# Nanobody mutations against ribosomal protein bL21

The target is bacterial large ribosomal subunit protein bL21.

Target sequence: MYIVFEKDGFQYVADKGDVLKLQKIDVPEGEKIIIDKVLLLKDNDNVEIGKPYIEGVKLEAEVVEHGHDPTIIVYKYKRRKNYRRKKGHRQLYTRVKITNVLREE

Starting nanobody, numbered sequentially along the chain: QVQLQESGGGLVEAGGSLRLSCLGSGLNEDYGLMGWFRQAPGKEREFVASINKNGDSTNYADSVKGRFTISRDNAKNTVYLQMSSLKPEDTAVYYCAGVNSNRQLVWGQGTQVTVSS

The predicted pose of the binder on its target:
Amino acid sequence: MYIVFEKDGFQYVADKGDVLKLQKIDVPEGEKIIIDKVLLLKDNDNVEIGKPYIEGVKLEAEVVEHGHDPTIIVYKYKRRKNYRRKKGHRQLYTRVKITNVLREE
Amino acid sequence: QVQLQESGGGLVEAGGSLRLSCLGSGLNEDYGLMGWFRQAPGKEREFVASINKNGDSTNYADSVKGRFTISRDNAKNTVYLQMSSLKPEDTAVYYCAGVNSNRQLVWGQGTQVTVSS
Repeated sequence: MYIVFEKDGFQYVADKGDVLKLQKIDVPEGEKIIIDKVLLLKDNDNVEIGKPYIEGVKLEAEVVEHGHDPTIIVYKYKRRKNYRRKKGHRQLYTRVKITNVLREE
Repeated sequence: QVQLQESGGGLVEAGGSLRLSCLGSGLNEDYGLMGWFRQAPGKEREFVASINKNGDSTNYADSVKGRFTISRDNAKNTVYLQMSSLKPEDTAVYYCAGVNSNRQLVWGQGTQVTVSS
């Protein structure tokens, strides 16, 4: 099963059961999320194409883990009289597993 | 790095034909899905057509079925969209799409298609 969906402004291509790295989602591990912007769904010989999104179709995904890419420390050369605490800039992500295609009838 | 280069857009009269080309490099080798989307002024980007890695599975939006044909030449890393029986409603920027290593769709810069009545 071939799925094209949109989450947080990005479009992804996945098979059912795939684990994908998305932008951070504030949902605990083991809990489920709903992805409501599905652009294309191919199930063997059956294909549904959205205009731009397929009406009445959503994805259920399970949060597998939260994480971050390696920390990038931005060295600021502004060690003058306006000091601020240094912050590492991390690319936070959430891995989710596409578990179900949900249909409204 | 992913690079997508569209070409072949232009101005055409209603009922006319155009062939769009997209040269791709740096795409996901396991996901060879490529396709075309379009965006008319003031509208969301919409799906037009897609083609799998081998070229033996294609999909089309209902609004273009029977008029548009997607094909590919993997030796040239190029995907084509043959557009026929063009209508003013087909006026849009057409974007080539491919899949990067993170399974995200990536887009070219787009090519303008304008269909005059």

All structures and binding changes here are computed, not measured in the lab.

## Step 1: serine 50 to tyrosine

The nanobody's Ser50, in CDR2, has no steady contact with the target. What does a large aromatic ring do here?

Prediction: Predicted binding is unchanged, so the starting design remains the running best. Tyr50 rests against target Tyr2 and Lys42, but nanobody Leu33 loses its contact with Tyr2, perhaps cancelling the gain.

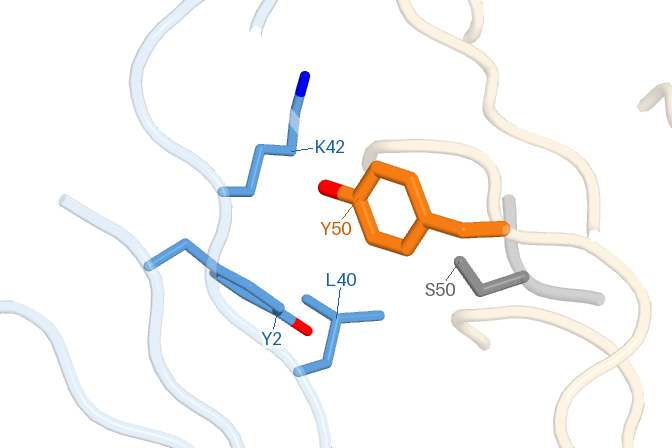
Serine 50 (gray) to tyrosine (orange), with target Tyr2, Leu40 and Lys42 (blue). Only one of the repeated predictions is pictured each time, with dashes for its possible hydrogen bonds; a bond that most other predictions lack is treated as absent in the text.

## Step 2: tyrosine 31 to phenylalanine, serine 57 to arginine

Tyr31 in CDR1 lies against target Val13 and hydrogen-bonds to Asp15, including its backbone. Ser57 in CDR2 hydrogen-bonds to target Lys42. How does this pair fare?

Prediction: It comes out far behind, with no reliable binding arrangement. Phenylalanine lacks the hydrogen-bonding hydroxyl, and arginine may repel Lys42; either could be responsible.

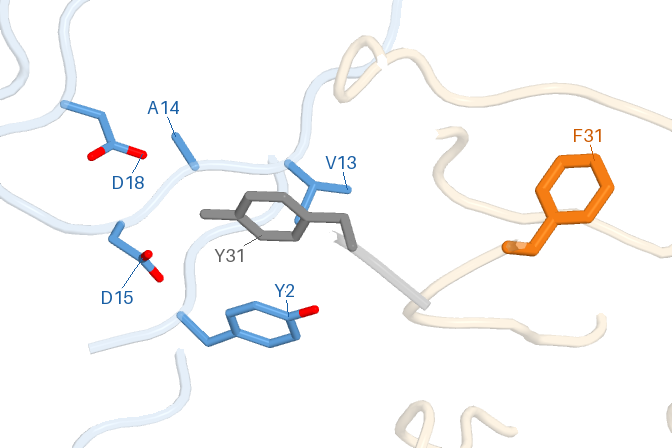
Tyrosine 31 to phenylalanine, overlaid on the earlier pose near target Val13 and Asp15.

## Step 3: tyrosine 31 to glutamine, leucine 105 to phenylalanine

Tyr31 contacts target Val13 and Asp15. Leu105 in CDR3 touches target Gln11 and Val13 and shares a backbone hydrogen bond with Gln11. What follows from changing both?

Prediction: Predicted affinity decreases sharply, and the placement becomes uncertain. Losing the ring at 31 or crowding position 105 could each explain it.

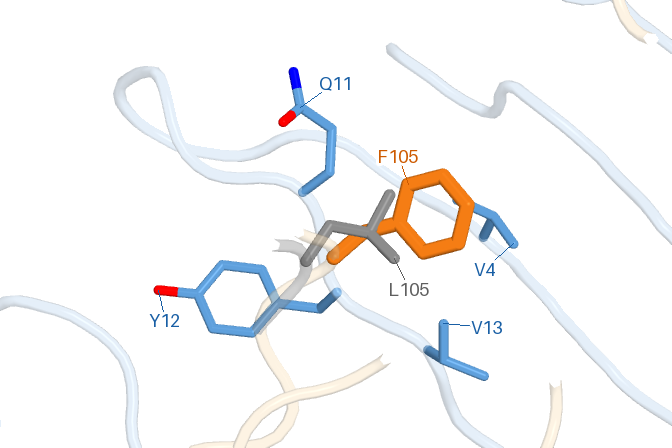
Leucine 105 to phenylalanine, with target Val4, Gln11, Tyr12 and Val13.

## Step 4: arginine 103 to phenylalanine

Arg103 in CDR3 forms a salt bridge with target Asp18, leans on Leu20 and bonds backbone to backbone with Val13. Can a ring take its place?

Prediction: Predicted binding is greatly reduced, and no dependable pose emerges. Phenylalanine might suit Leu20, but it offers Asp18 no charge.

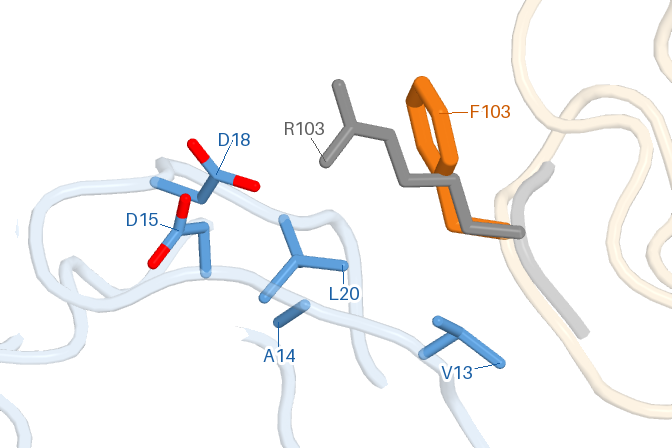
Arginine 103 to phenylalanine, with target Val13, Asp18 and Leu20.

## Step 5: arginine 103 to methionine

What if the same arginine, beside target Val13, Asp18 and Leu20, becomes a flexible, uncharged chain?

Prediction: The variant falls behind, again without a trustworthy pose. Methionine resembles arginine's hydrocarbon stem, which suggests that the charged tip matters.

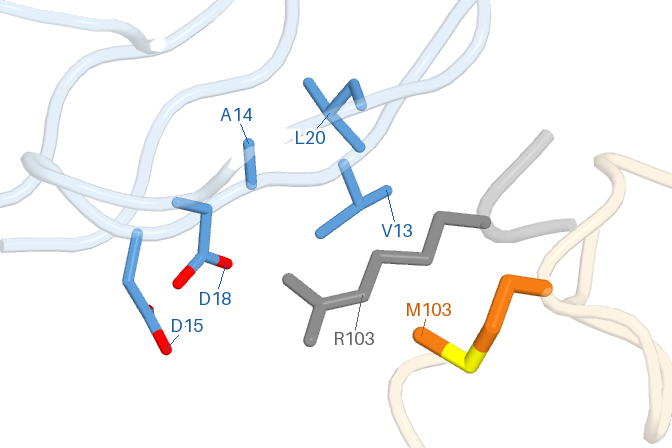
Arginine 103 to methionine, overlaid on the earlier pose near target Asp18 and Leu20.

## Step 6: serine 57 to aspartate, serine 101 to tyrosine

Ser57 hydrogen-bonds to target Lys42, while Ser101 in CDR3 has no lasting target contact. How do these mutations compare with the running best?

Prediction: Predicted binding is improved, and both are carried forward. Asp57 forms a salt bridge with Lys42, whereas Tyr101 makes no steady contact. Charge pairing is a plausible reason, though the two mutations are not separated.

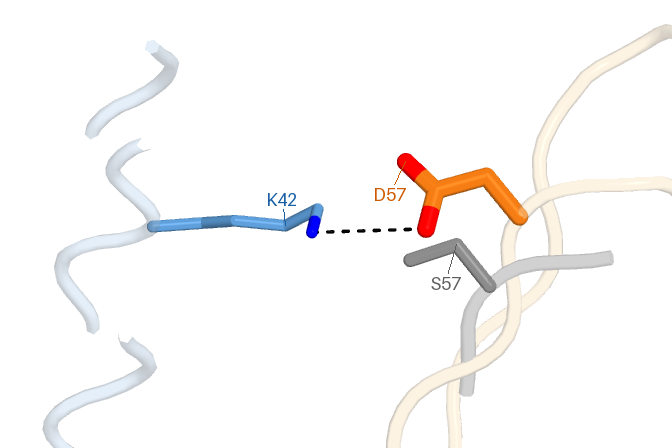
Serine 57 to aspartate, with target Lys42.

## Step 7: glutamine 104 to histidine

Gln104 in CDR3 touches target Tyr12 and hydrogen-bonds to it. What does histidine do here?

Prediction: It comes out far behind in the prediction. His104 still touches Tyr12, but the hydrogen bond disappears. Nanobody Ser50 also loses a hydrogen bond to target Tyr2, and nanobody Asn59 its packing against Lys42, so the stiffer ring may unsettle the wider fit.

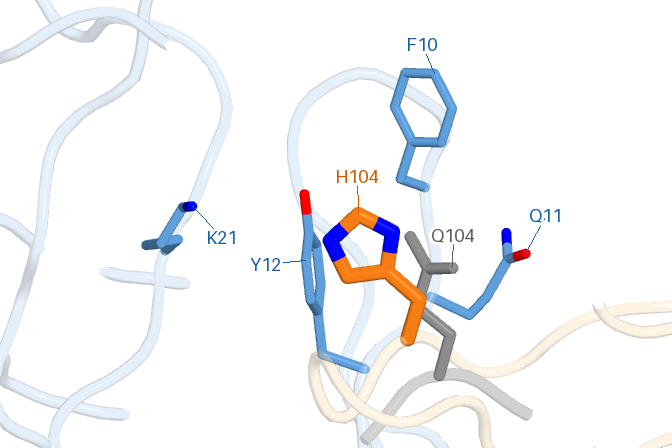
Glutamine 104 to histidine, with target Phe10, Gln11 and Tyr12.

## Step 8: asparagine 28 to aspartate

Asn28 in CDR1 has no consistent target contact. Does a negative charge here matter?

Prediction: Predicted affinity increases, and Asp28 joins the running best. It makes no steady contact either, so the contacts do not explain the gain.

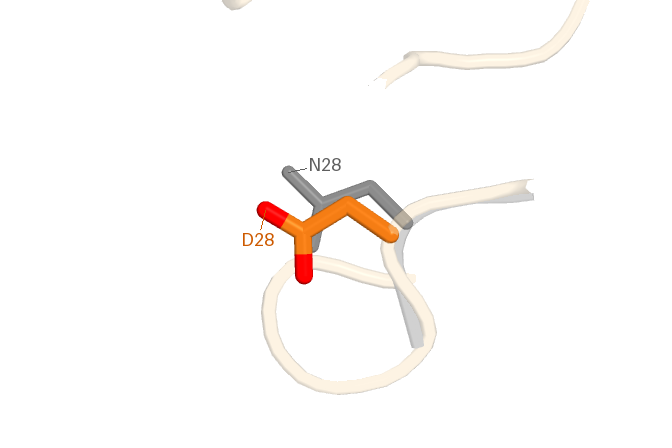
Asparagine 28 to aspartate, with no target residue close enough to draw.

## Step 9: aspartate 57 to phenylalanine

Asp57 pairs with the charge of target Lys42. How does an aromatic side chain compare?

Prediction: Predicted binding is much reduced, with no convincing pose. The likely costs are the lost salt bridge and added bulk beside the lysine.

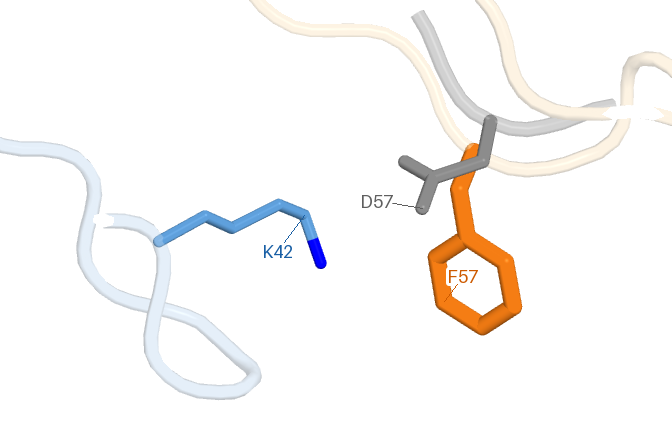
Aspartate 57 to phenylalanine, with target Lys42.

## Step 10: leucine 105 to isoleucine

Leu105 bonds to the backbone of target Gln11 and sits against Gln11 and Val13. Does moving its branch point matter?

Prediction: The two designs are about level, and leucine stays. Ile105 keeps the same contacts, and nanobody Gln104 gains one with target Phe10. Similar size and hydrophobicity seem sufficient.

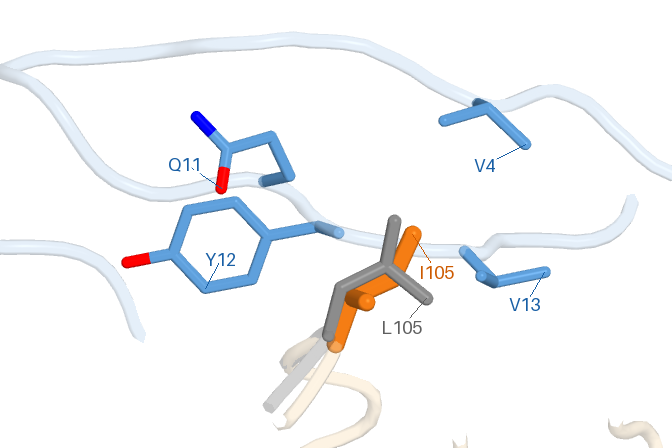
Leucine 105 to isoleucine, with target Val4, Gln11 and Val13.

## Step 11: aspartate 57 to serine, asparagine 102 to aspartate

Asp57 holds its salt bridge with target Lys42, and Asn102 in CDR3 only grazes target Tyr12. What happens when the negative charge moves from 57 to 102?

Prediction: Predicted affinity decreases. Ser57 scarcely reaches Lys42, and Asp102 just brushes target Tyr12, Leu20 and Lys21. The lost salt bridge may be responsible, but Asp102 could contribute.

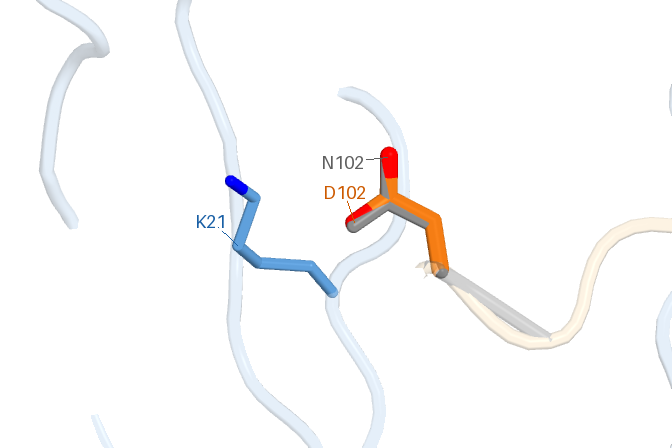
Asparagine 102 to aspartate, with target Lys21.

## Step 12: glutamate 29 to isoleucine, tyrosine 101 to asparagine

Neither Glu29 in CDR1 nor Tyr101 in CDR3 touches the target steadily. What comes of replacing both?

Prediction: The pair comes out behind. Neither new residue makes a steady contact, although nanobody Val99 gains one with target Val13. The contacts leave the decline unexplained.

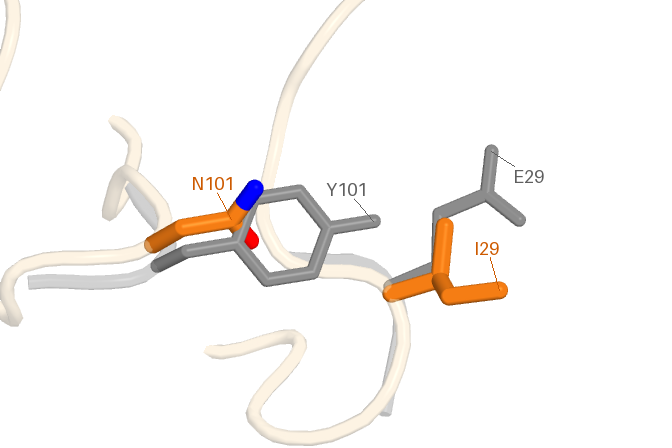
Glutamate 29 to isoleucine and tyrosine 101 to asparagine, with no target residue close enough to draw.

## Step 13: leucine 105 to valine

Leu105 lies against target Gln11 and Val13. What is the effect of a shorter side chain?

Prediction: Predicted binding is essentially unchanged, and leucine is retained. Val105 keeps the backbone bond and packing with Gln11, while touching Tyr12 instead of Val13. The site appears to accept several branched aliphatic residues.

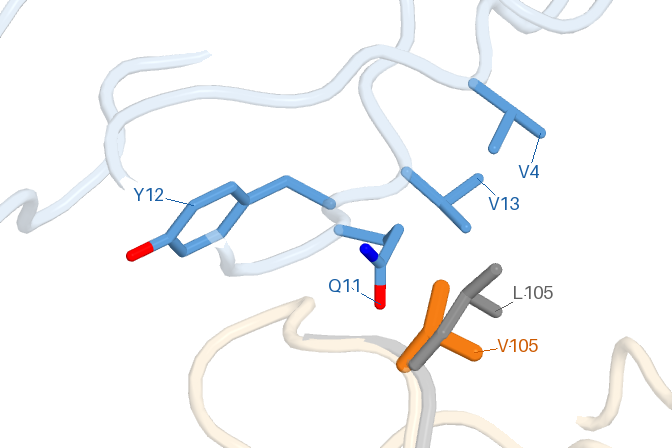
Leucine 105 to valine, with target Gln11, Tyr12 and Val13.

## Step 14: arginine 103 to glycine

Arg103 bonds to the backbone of target Val13 and pairs with Asp18. How does the design fare without this side chain?

Prediction: Predicted affinity decreases steeply, leaving the pose in doubt. Glycine could still make the backbone bond, but it loses the salt bridge and may loosen the loop.

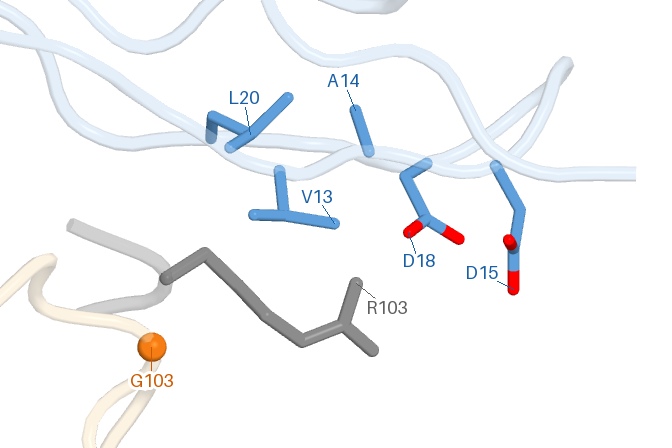
Arginine 103 to glycine, overlaid on the earlier pose near target Val13 and Asp18.

## Step 15: leucine 105 to proline

Leu105 touches target Gln11 and Val13, with a backbone hydrogen bond to Gln11. What does proline do here?

Prediction: The variant lands far behind, without a reliable placement. Unlike isoleucine and valine, proline has no backbone NH and restricts the chain, probably disrupting the pairing with the target's strand.

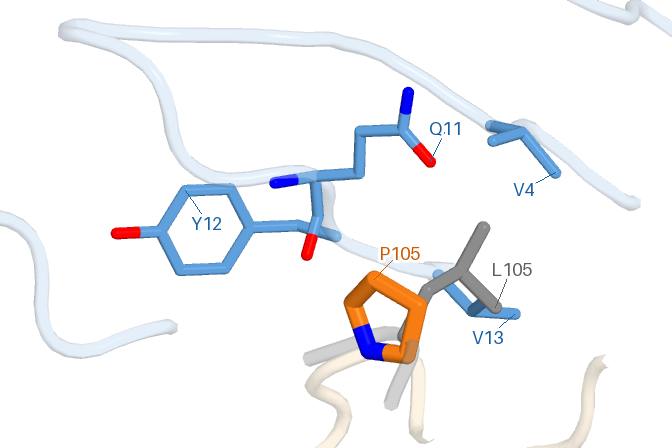
Leucine 105 to proline, with target Gln11 and Val13.

## Step 16: glutamine 104 to aspartate

In the running best, Gln104 rests on target Tyr12. How does a shorter, acidic residue compare?

Prediction: Predicted binding is strongly reduced, and no pose is well supported. A charge may sit poorly by this aromatic surface; taken with histidine, the result suggests that glutamine's reach and flexibility matter.

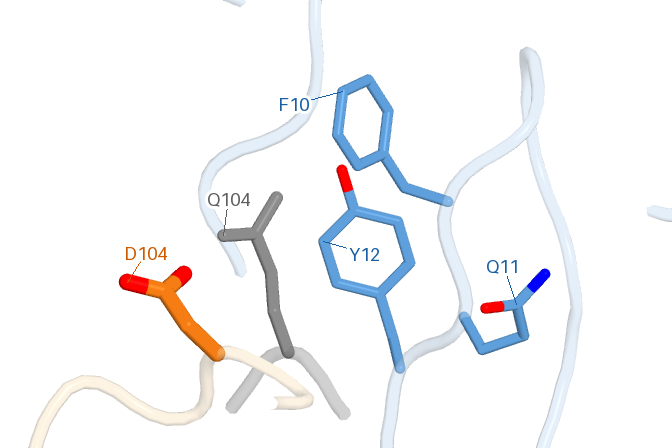
Glutamine 104 to aspartate, overlaid on the earlier pose near target Phe10 and Tyr12.

## Step 17: serine 50 to asparagine

Ser50 now hydrogen-bonds to target Tyr2. What does a slightly longer polar side chain do?

Prediction: Predicted affinity increases greatly, and this becomes the running best. Asn50 keeps the bond to Tyr2. Nanobody Tyr31 gains a hydrogen bond and packing with target Asp15, and nanobody Val99 replaces Leu33 against target Val13. Asparagine may seat the whole interface better than smaller serine or bulkier tyrosine.

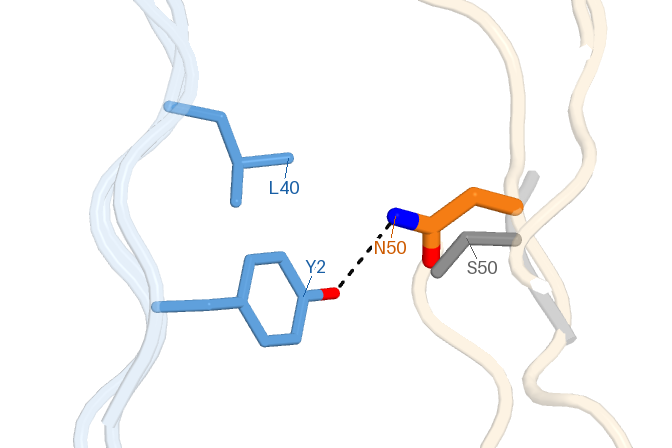
Serine 50 to asparagine, with target Tyr2 and Leu40.

## Step 18: leucine 33 to isoleucine, arginine 103 to isoleucine

Leu33 in CDR1 touches target Tyr2. Arg103 now forms salt bridges with target Asp15 and Asp18, lies against Val13 and Leu20, and keeps its backbone bond. How do two isoleucines fare?

Prediction: They come out far behind, with no credible pose. Losing the charge at 103 fits the earlier results, but the effect of Ile33 cannot be separated.

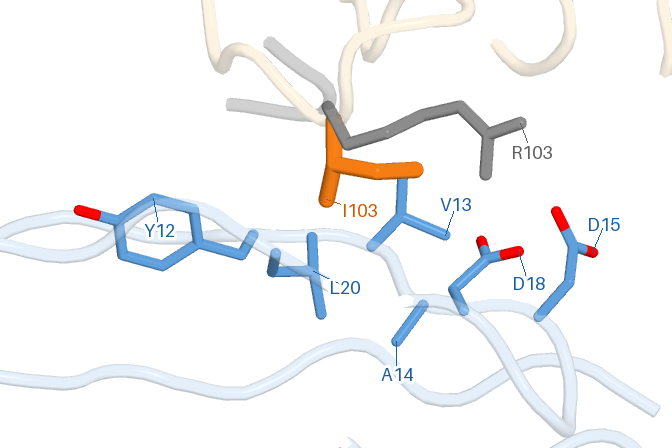
Arginine 103 to isoleucine, overlaid on the earlier pose near target Asp15, Asp18 and Leu20.

## Step 19: arginine 103 to phenylalanine

Arg103 contacts target Val13, Asp15, Asp18 and Leu20. Does phenylalanine behave differently now that the running best has changed?

Prediction: Predicted binding is again greatly reduced, and the pose is uncertain. The gains elsewhere apparently cannot make up for leaving both aspartates without this positive partner.

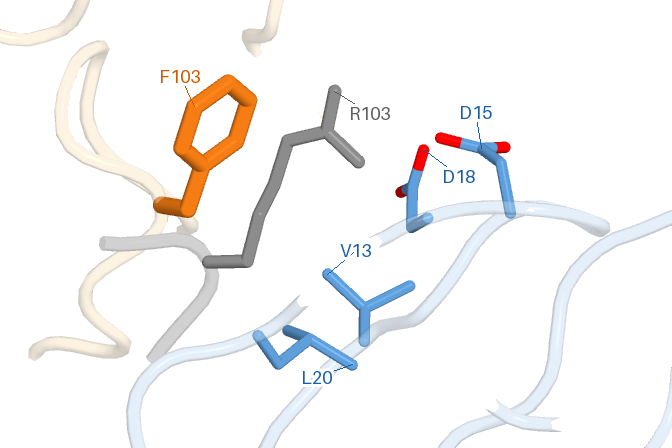
Arginine 103 to phenylalanine, overlaid on the earlier pose near target Asp15, Asp18 and Leu20.

## The overall best design

The design from step 17 is the best, far ahead of the start in predicted binding and with a confidently modelled interface. It carries asparagine 28 to aspartate, serine 50 to asparagine, serine 57 to aspartate and serine 101 to tyrosine.

Final sequence: QVQLQESGGGLVEAGGSLRLSCLGSGLDEDYGLMGWFRQAPGKEREFVANINKNGDDTNYADSVKGRFTISRDNAKNTVYLQMSSLKPEDTAVYYCAGVNYNRQLVWGQGTQVTVSS

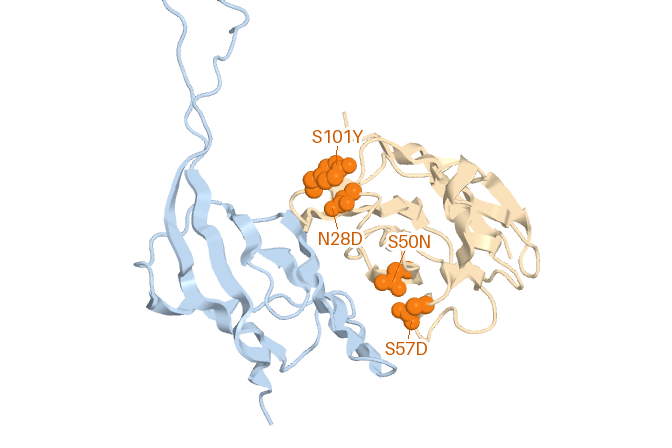
The final complex, with the target pale blue, the nanobody pale orange and the mutated side chains as orange spheres.

## What this target wants from a binder

The predictions favor a CDR3 that pairs its backbone with the target's strand at Gln11 and Val13. Along it, they favor arginine at 103 for target Asp15 and Asp18, glutamine at 104 against target Phe10 and Tyr12, and leucine, isoleucine or valine at 105.

In CDR2, they favor asparagine at 50 for target Tyr2 and, less certainly, aspartate at 57 for target Lys42. Nanobody Tyr31 also appears worth keeping against target Val13 and Asp15, though it is never changed alone. Asp28 helps in the prediction for unclear reasons, and the role of Tyr101 is unresolved.

The framework adds contacts that go untested: nanobody Phe47 with target Leu40 and Ile49, Glu44 with target Pro52, and Trp107 with target Gln11.

The predictions argue against uncharged residues at 103, histidine or aspartate at 104, proline at 105 and phenylalanine at 57.